# Minibinder design against a blue copper domain protein

The target was a blue (type 1) copper domain-containing protein from unclassified Gemmatimonadota.

Target sequence: MPLHLKRFAPWFHGAGRTSVPPAAVAGVAADVRMAIYKFGTDSVTIAAGQAVRWINDDPVEHTVTFDGTEGGSPVLPHNGTFIHRFDKPGRYTYHCTPHPFMKGVVIVK

Starting binder: DRELRWAMVDAFDRELRKAVRRGEITDAERRRYRERFRRRIMSAEDEELARIVREFAAEYGLAPEATEHLERVAERIVEERAAQQ

The predicted pose of the binder on its target:
């Protein structure tokens, strides 16, 4: 019995009508998982116009909070996600607000 | 690793806050239990942290997922110390 393969997504419940999940962001070039109080890939490099997706694997809440003027995510619960597109080349450092020792960078070429 | 130890205390307190919301303990009890855990976590050797988590999990009836999360944080602390050698 494969017990570990049961995963449910919110849009799995499209009963009787096609449920439209949130549109996938075209050009998501990288996934960064937040686990055990760490950004799993703490440095990612993408091209301008591409996006990064963050996924919270921890049972506690995390954020993606940019150190510059880009803003950030809302509070992300367990399995919460956040997608952000980067249109200009540069280095974009960020942290988790409740856990500021959690740090990462997106390098946009 | 001091920041990770504080994260462990906060994660344990998150479980205690759930118990307060369920009416299983009072807020005064929550503060006492959190302080007891904090003292143990902050004063222990790295290698003892997982054992302390298991002791408190058994005593306070922590959910298995919360216990596993705290144990993994304790393991990360030990692993990061070893990597600094």
């Amino acid at each position: 019995m494969p017990l570990h393969l049961k995963r449910f997504a919110p849009w799995f419940h499209g009963a009787g009508r096609t449920s439209v999940p949130p549109a996938a962001v075209a050009g998501v070039a990288a996934d960064v998982r937040m686990a055990i109080y760490k950004f799993g890939t703490d440095s990612v490099t993408i091209a301008a116009g591409q996006a990064v997706r963050w996924i919270n694997d921890d049972p506690v809440e995390h954020t993606v909070t940019f150190d510059g003027t880009e803003g950030g995510s809302p509070v992300l619960p367990h399995n919460g996600t956040f997608i952000h597109r980067f249109d200009k080349p540069g280095r974009y450092t960020y942290h988790c607000t409740p856990h500021p020792f959690m740090k990462g960078v997106v390098i946009v070429k | 690793d001091r920041e990770l130890r504080w994260a462990m205390v906060d994660a344990f307190d998150r479980e205690l806050r759930k118990a307060v919301r369920r009416g299983e303990i009072t807020d005064a009890e929550r503060r006492r239990y959190r302080e007891r855990f904090r003292r143990r976590i902050m004063s222990a050797e790295d290698e003892e942290l997982a054992r302390i988590v298991r002791e408190f999990a058994a005593e306070y009836g922590l959910a298995p997922e919360a216990t596993e999360h705290l144990e993994r944080v304790a393991e990360r602390i030990v692993e990061e110390r070893a990597a600094q050698q």

All structures and binding outcomes described here came from computation, not from experiment.

## Helices 1 and 4 around target Tyr37

Owing to the binder mutations Ala11Gly and Val73Leu, the complex was predicted to weaken greatly. In the starting binder, Ala11 on helix 1 grazed target Tyr37 and Val60, while Val73 on helix 4 rested against target Ile36 and Tyr37. The variant could not be placed reliably. Glycine may have loosened its helix, or the larger leucine may have crowded the site.

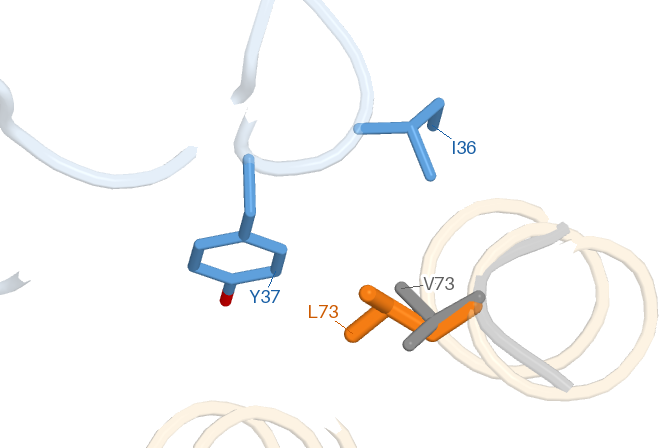
Val73Leu beside target Ile36 and Tyr37, overlaid on the earlier pose, with the old side chain gray, the new one orange and target residues blue. Dashes in these pictures mark polar contacts in a single prediction; only those that persist from model to model count as bonds in the text.

Relative to the starting design, Glu3Gln with Arg76Thr seemed to strongly disfavor complex formation in the model. Binder Glu3 had touched target Phe101. Binder Arg76 had hydrogen-bonded to the backbone of target Ile36 and Tyr37 and lain against Ile36 and Lys38. No dependable pose emerged, perhaps because threonine was too short to reach that backbone, though neither mutation was tested alone.

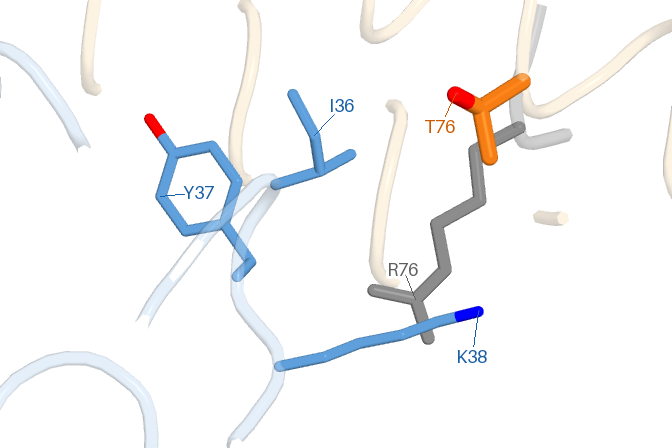
Arg76Thr beside target Ile36, Tyr37 and Lys38.

In predicted binding, the Ala7Asp and Arg76Asp variant was severely impaired, with no clear docking position. Binder Ala7 had sat against target Tyr37, where burying a carboxylate could be costly. Aspartate at position 76 also lacked arginine's hydrogen-bond donors, so either mutation could have been responsible.

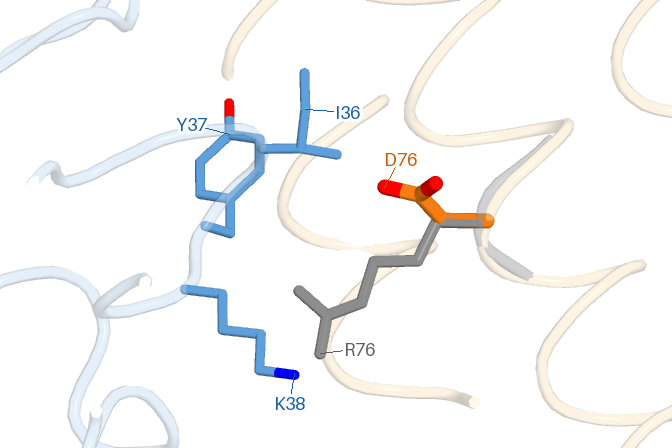
Arg76Asp overlaid on the earlier pose, near target Ile36, Tyr37 and Lys38.

What Ala7Ile did to this binder was to lower its predicted affinity sharply and leave its placement uncertain. Isoleucine kept the position nonpolar, which suggested that the space against target Tyr37 was too tight for a branched side chain. The starting design remained the current lead.

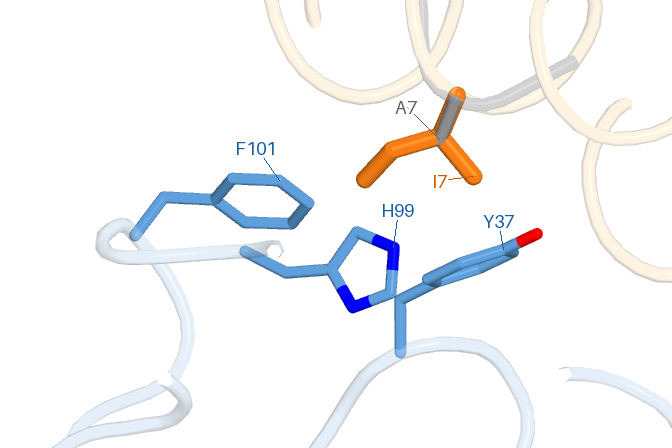
Ala7Ile with target Tyr37, His99 and Phe101.

The predicted consequence of Glu3Asn with Val73Thr was strengthened binding, and this variant became the current lead. Binder Asn3 still met target Phe101, while Thr73 kept target Tyr37 but gave up Ile36. The binder shifted, and its His69 gained a hydrogen bond to target Asp58 and contact with Val60. Threonine, valine-sized but more polar, may have allowed a better seating, although the credit could not be divided.

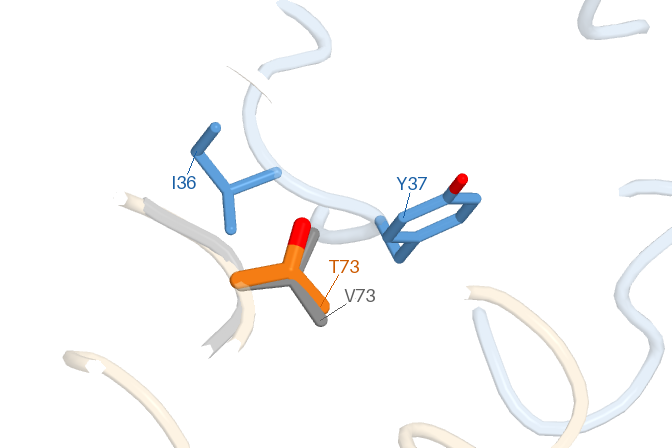
Val73Thr near target Ile36 and Tyr37, with the old binder overlaid on the new pose.

Owing to Leu4Tyr and Arg14Ala, the modelled complex weakened. Binder Tyr4 touched target Tyr37 and Phe101 as leucine had, but Ala14 lost arginine's hydrogen bond to the backbone of target Pro59. As the binder moved, its Arg76 lost the bond to target Tyr37's backbone and approached the like charge of Lys38. A new salt bridge from binder Glu80 to that lysine apparently did not compensate, and the pair was dropped.

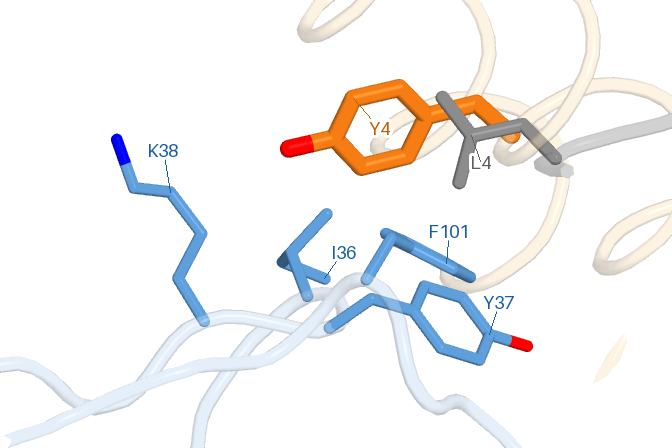
Leu4Tyr among target Ile36, Tyr37, Lys38 and Phe101.

## Helix 4 against target Ile36 and the Asp58 to Val60 loop

Relative to the current lead, His69Phe was predicted to favor complex formation, and it was carried forward. Binder His69 had contacted target Tyr37, Asp58, Pro59 and Val60. In an adjusted pose, phenylalanine kept these neighbors and added Ile36, while giving up the hydrogen bond to Asp58. A larger hydrophobic ring probably suited this mostly nonpolar patch well enough to outweigh that loss.

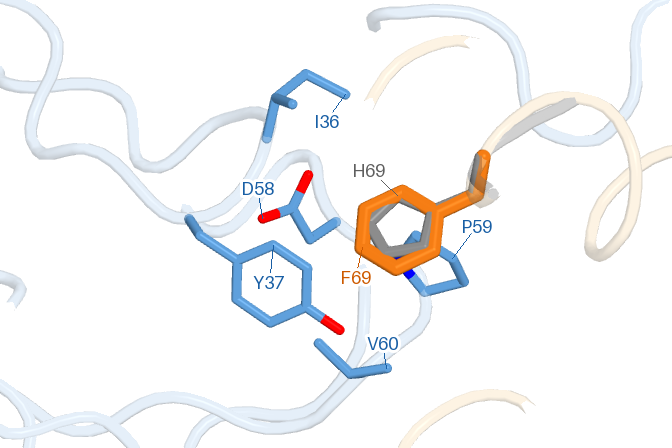
His69Phe with target Ile36, Tyr37 and Asp58 to Val60, the old binder overlaid on the new pose.

Binding-wise, the Arg72Trp variant was predicted to be badly impaired. Binder Arg72 had leaned on target Ile36, and with tryptophan the model found no convincing arrangement. The rigid indole may not have fitted where a flexible chain did.

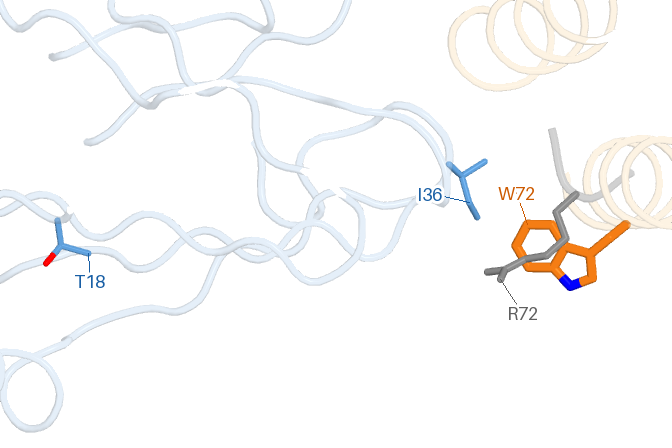
Arg72Trp near target Thr18 and Ile36.

Thr73Ile left this binder's computed affinity about unchanged. Isoleucine reached target Ile36 as well as Tyr37, but the pose moved, and target Tyr37 lost both its contact with binder Leu4 and its hydrogen bond to the backbone of binder Ala7. The gain on one helix may have cancelled the losses on the other. Thr73 stayed.

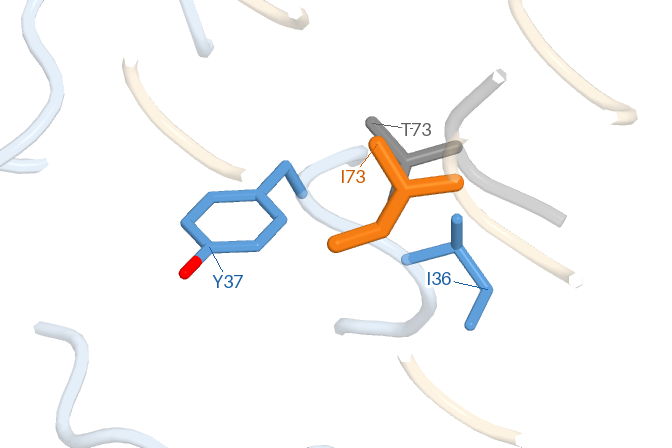
Thr73Ile beside target Ile36 and Tyr37.

The consequence of Phe69Val was much weaker predicted binding, without a trustworthy pose. The binder's ring had spanned from target Ile36 and Tyr37 to Asp58, Pro59 and Val60. Valine, though hydrophobic, was probably too small to bridge the two loops.

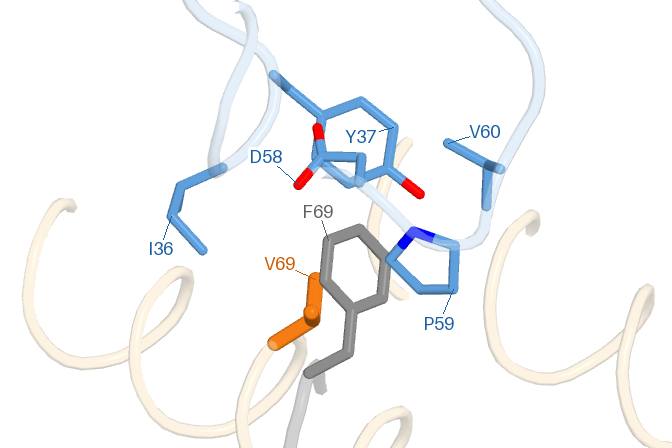
Phe69Val with target Ile36, Tyr37 and Asp58 to Val60.

Owing to Arg72Glu, the complex was expected to weaken, so arginine was retained. Glutamate still lay against target Ile36 in a shifted pose, and the contacts did not explain the decline. Taken with the tryptophan variant, it hinted that arginine's flexible reach or positive charge mattered.

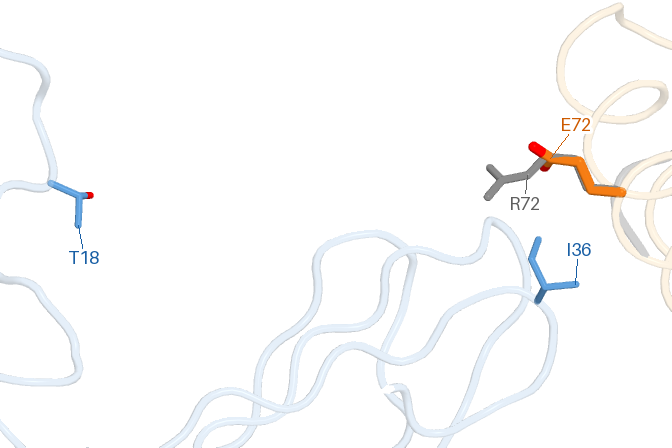
Arg72Glu near target Thr18 and Ile36.

## The target's N-terminal segment and the Tyr37 patch

Compared with the current lead, Glu59Arg with Leu62Phe seemed to leave modelled complex formation essentially unaffected, and the pair was not kept. Binder Glu59 on helix 3 had touched target Met1 and Pro2, and binder Leu62, in a loop, had touched target Phe8. Neither replacement held a lasting contact, suggesting that these interactions contributed little.

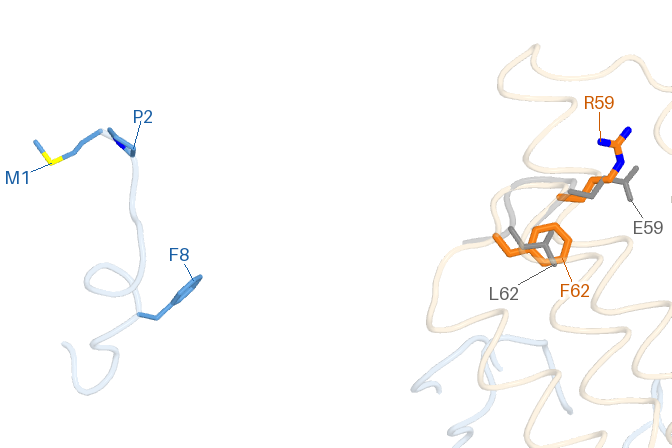
Glu59Arg and Leu62Phe with target Met1, Pro2 and Phe8.

In computed binding, the Ala19Phe and Phe69Tyr variant was heavily impaired and could not be docked with confidence. Binder Ala19 had met target Phe8, and Phe69 had filled the patch between target Tyr37 and Pro59. Added bulk at position 19 or a poorly accommodated hydroxyl at 69 could each have been the cause.

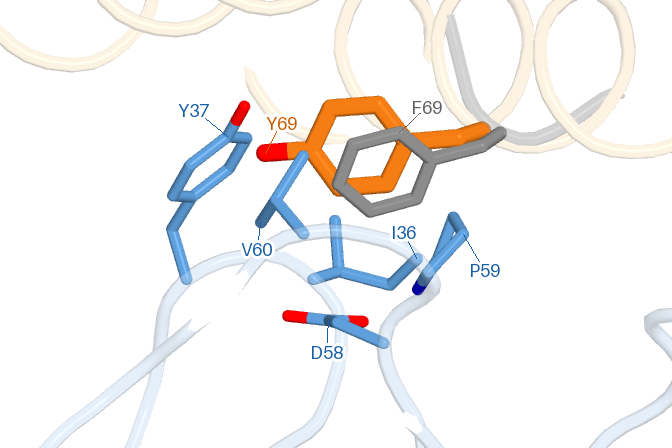
Phe69Tyr overlaid on the earlier pose, with target Ile36, Tyr37 and Asp58 to Val60.

Together, Met8Arg and Glu24Gln greatly lowered this binder's predicted affinity, leaving no well-defined complex. Binder Met8 had only brushed target Tyr37, as Glu24 had target Phe8, so the contacts explained little. Replacing a hydrophobic methionine with a charged residue might have disturbed the binder's own packing.

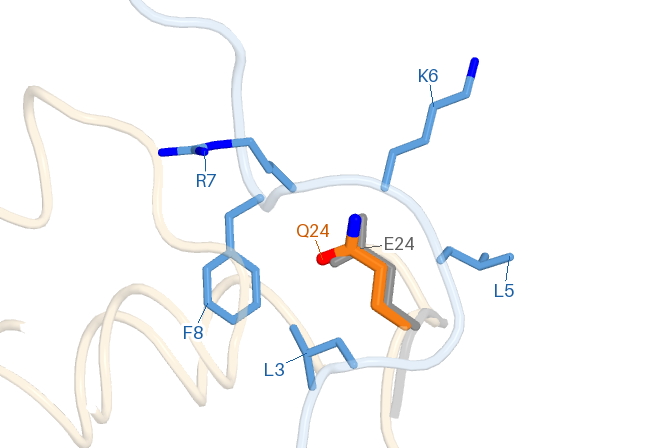
Glu24Gln overlaid on the earlier pose, near target Leu3, Lys6 and Phe8.

The expected consequence of Phe69Gln with Arg76Leu was far weaker binding, and no reliable pose was found. Glutamine removed the binder's aromatic face from the patch around target Tyr37, and leucine's side chain could not hydrogen-bond to the target backbone. Both losses plausibly contributed, and the His69Phe variant remained the current lead.

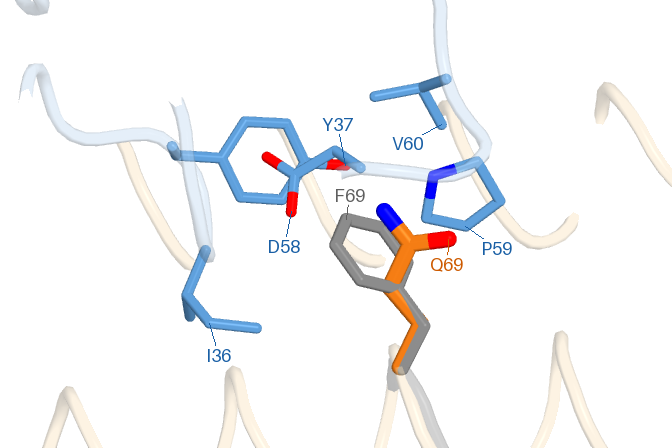
Phe69Gln overlaid on the earlier pose, with target Ile36, Tyr37 and Asp58 to Val60.

## Helix 1 near target Phe101, and the binder's periphery

Owing to Asn3Glu and Ala44Gly, the predicted complex strengthened, and both mutations entered the current lead. The restored binder Glu3 touched target Phe101 as asparagine had, while binder loop position 44 had no persistent target contact before or after. The pose shifted, but the contacts offered no explanation. The result did suggest that Asn3 was not needed alongside Thr73.

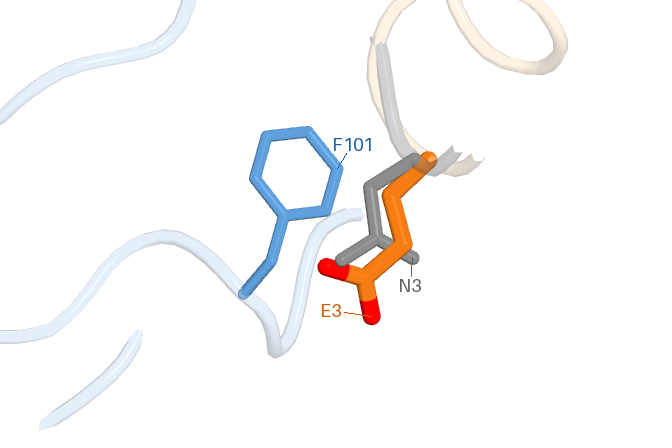
Asn3Glu beside target Phe101.

Relative to the current lead, Ala7Glu was computed to strongly disfavor complex formation, with no credible placement. Binder Ala7 had nestled against target Tyr37 and hydrogen-bonded to it through its own backbone. Variants carrying aspartate, isoleucine and glutamate here all fared poorly, pointing to limited room rather than charge alone.

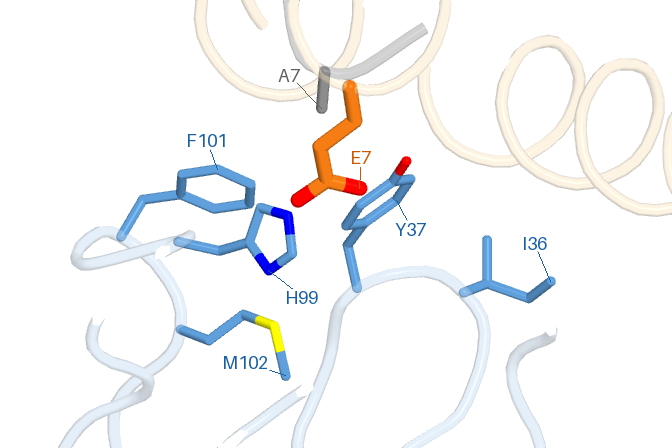
Ala7Glu among target Ile36, Tyr37, His99, Phe101 and Met102.

In predicted binding, the Glu80Asp variant was improved, and it became the current lead. The mutation shortened an acidic side chain on binder helix 4 while preserving its charge. Neither residue engaged the target steadily, so the contacts left the gain unexplained.

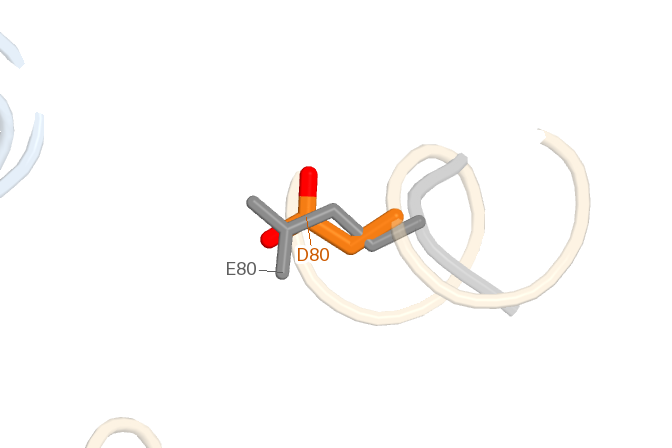
Glu80Asp, with the old binder overlaid on the new pose and no target residue near enough to draw.

## The whole interface

The Glu80Asp variant was the best overall, with far better predicted binding than the start and a confidently modelled interface. It carried Ala44Gly, His69Phe, Val73Thr and Glu80Asp.

Final binder: DRELRWAMVDAFDRELRKAVRRGEITDAERRRYRERFRRRIMSGEDEELARIVREFAAEYGLAPEATEFLERTAERIVEDRAAQQ

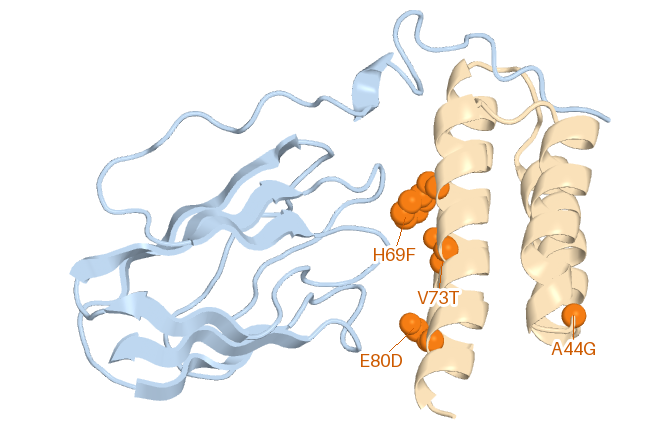
The final complex, with the target pale blue, the binder pale orange and side chains that differ from the start as orange spheres.

The predictions favored two binder helices gathered around target Tyr37. On helix 4, they favored phenylalanine at 69 to bridge target Ile36 and Tyr37 to the Asp58 to Val60 loop, arginine at 72 against target Ile36, and arginine at 76 to bond with the target backbone. Threonine and isoleucine served about equally at 73.

On helix 1, they favored a small alanine at 7, with Glu3 and Leu4 covering target Phe101. In the final model, binder Arg14 touched target Val60 and formed a salt bridge with Glu61. In the following binder loop, Glu24 paired with target Lys6 and Ile25 met target Leu3. Of these helix 1 and loop positions, only 7 was tested alone.

The predictions argued against larger side chains at binder position 7, valine at 69, and tryptophan or glutamate at 72. Less certainly, because the evidence came from paired mutations, they also disfavored tyrosine or glutamine at 69 and giving up Arg76.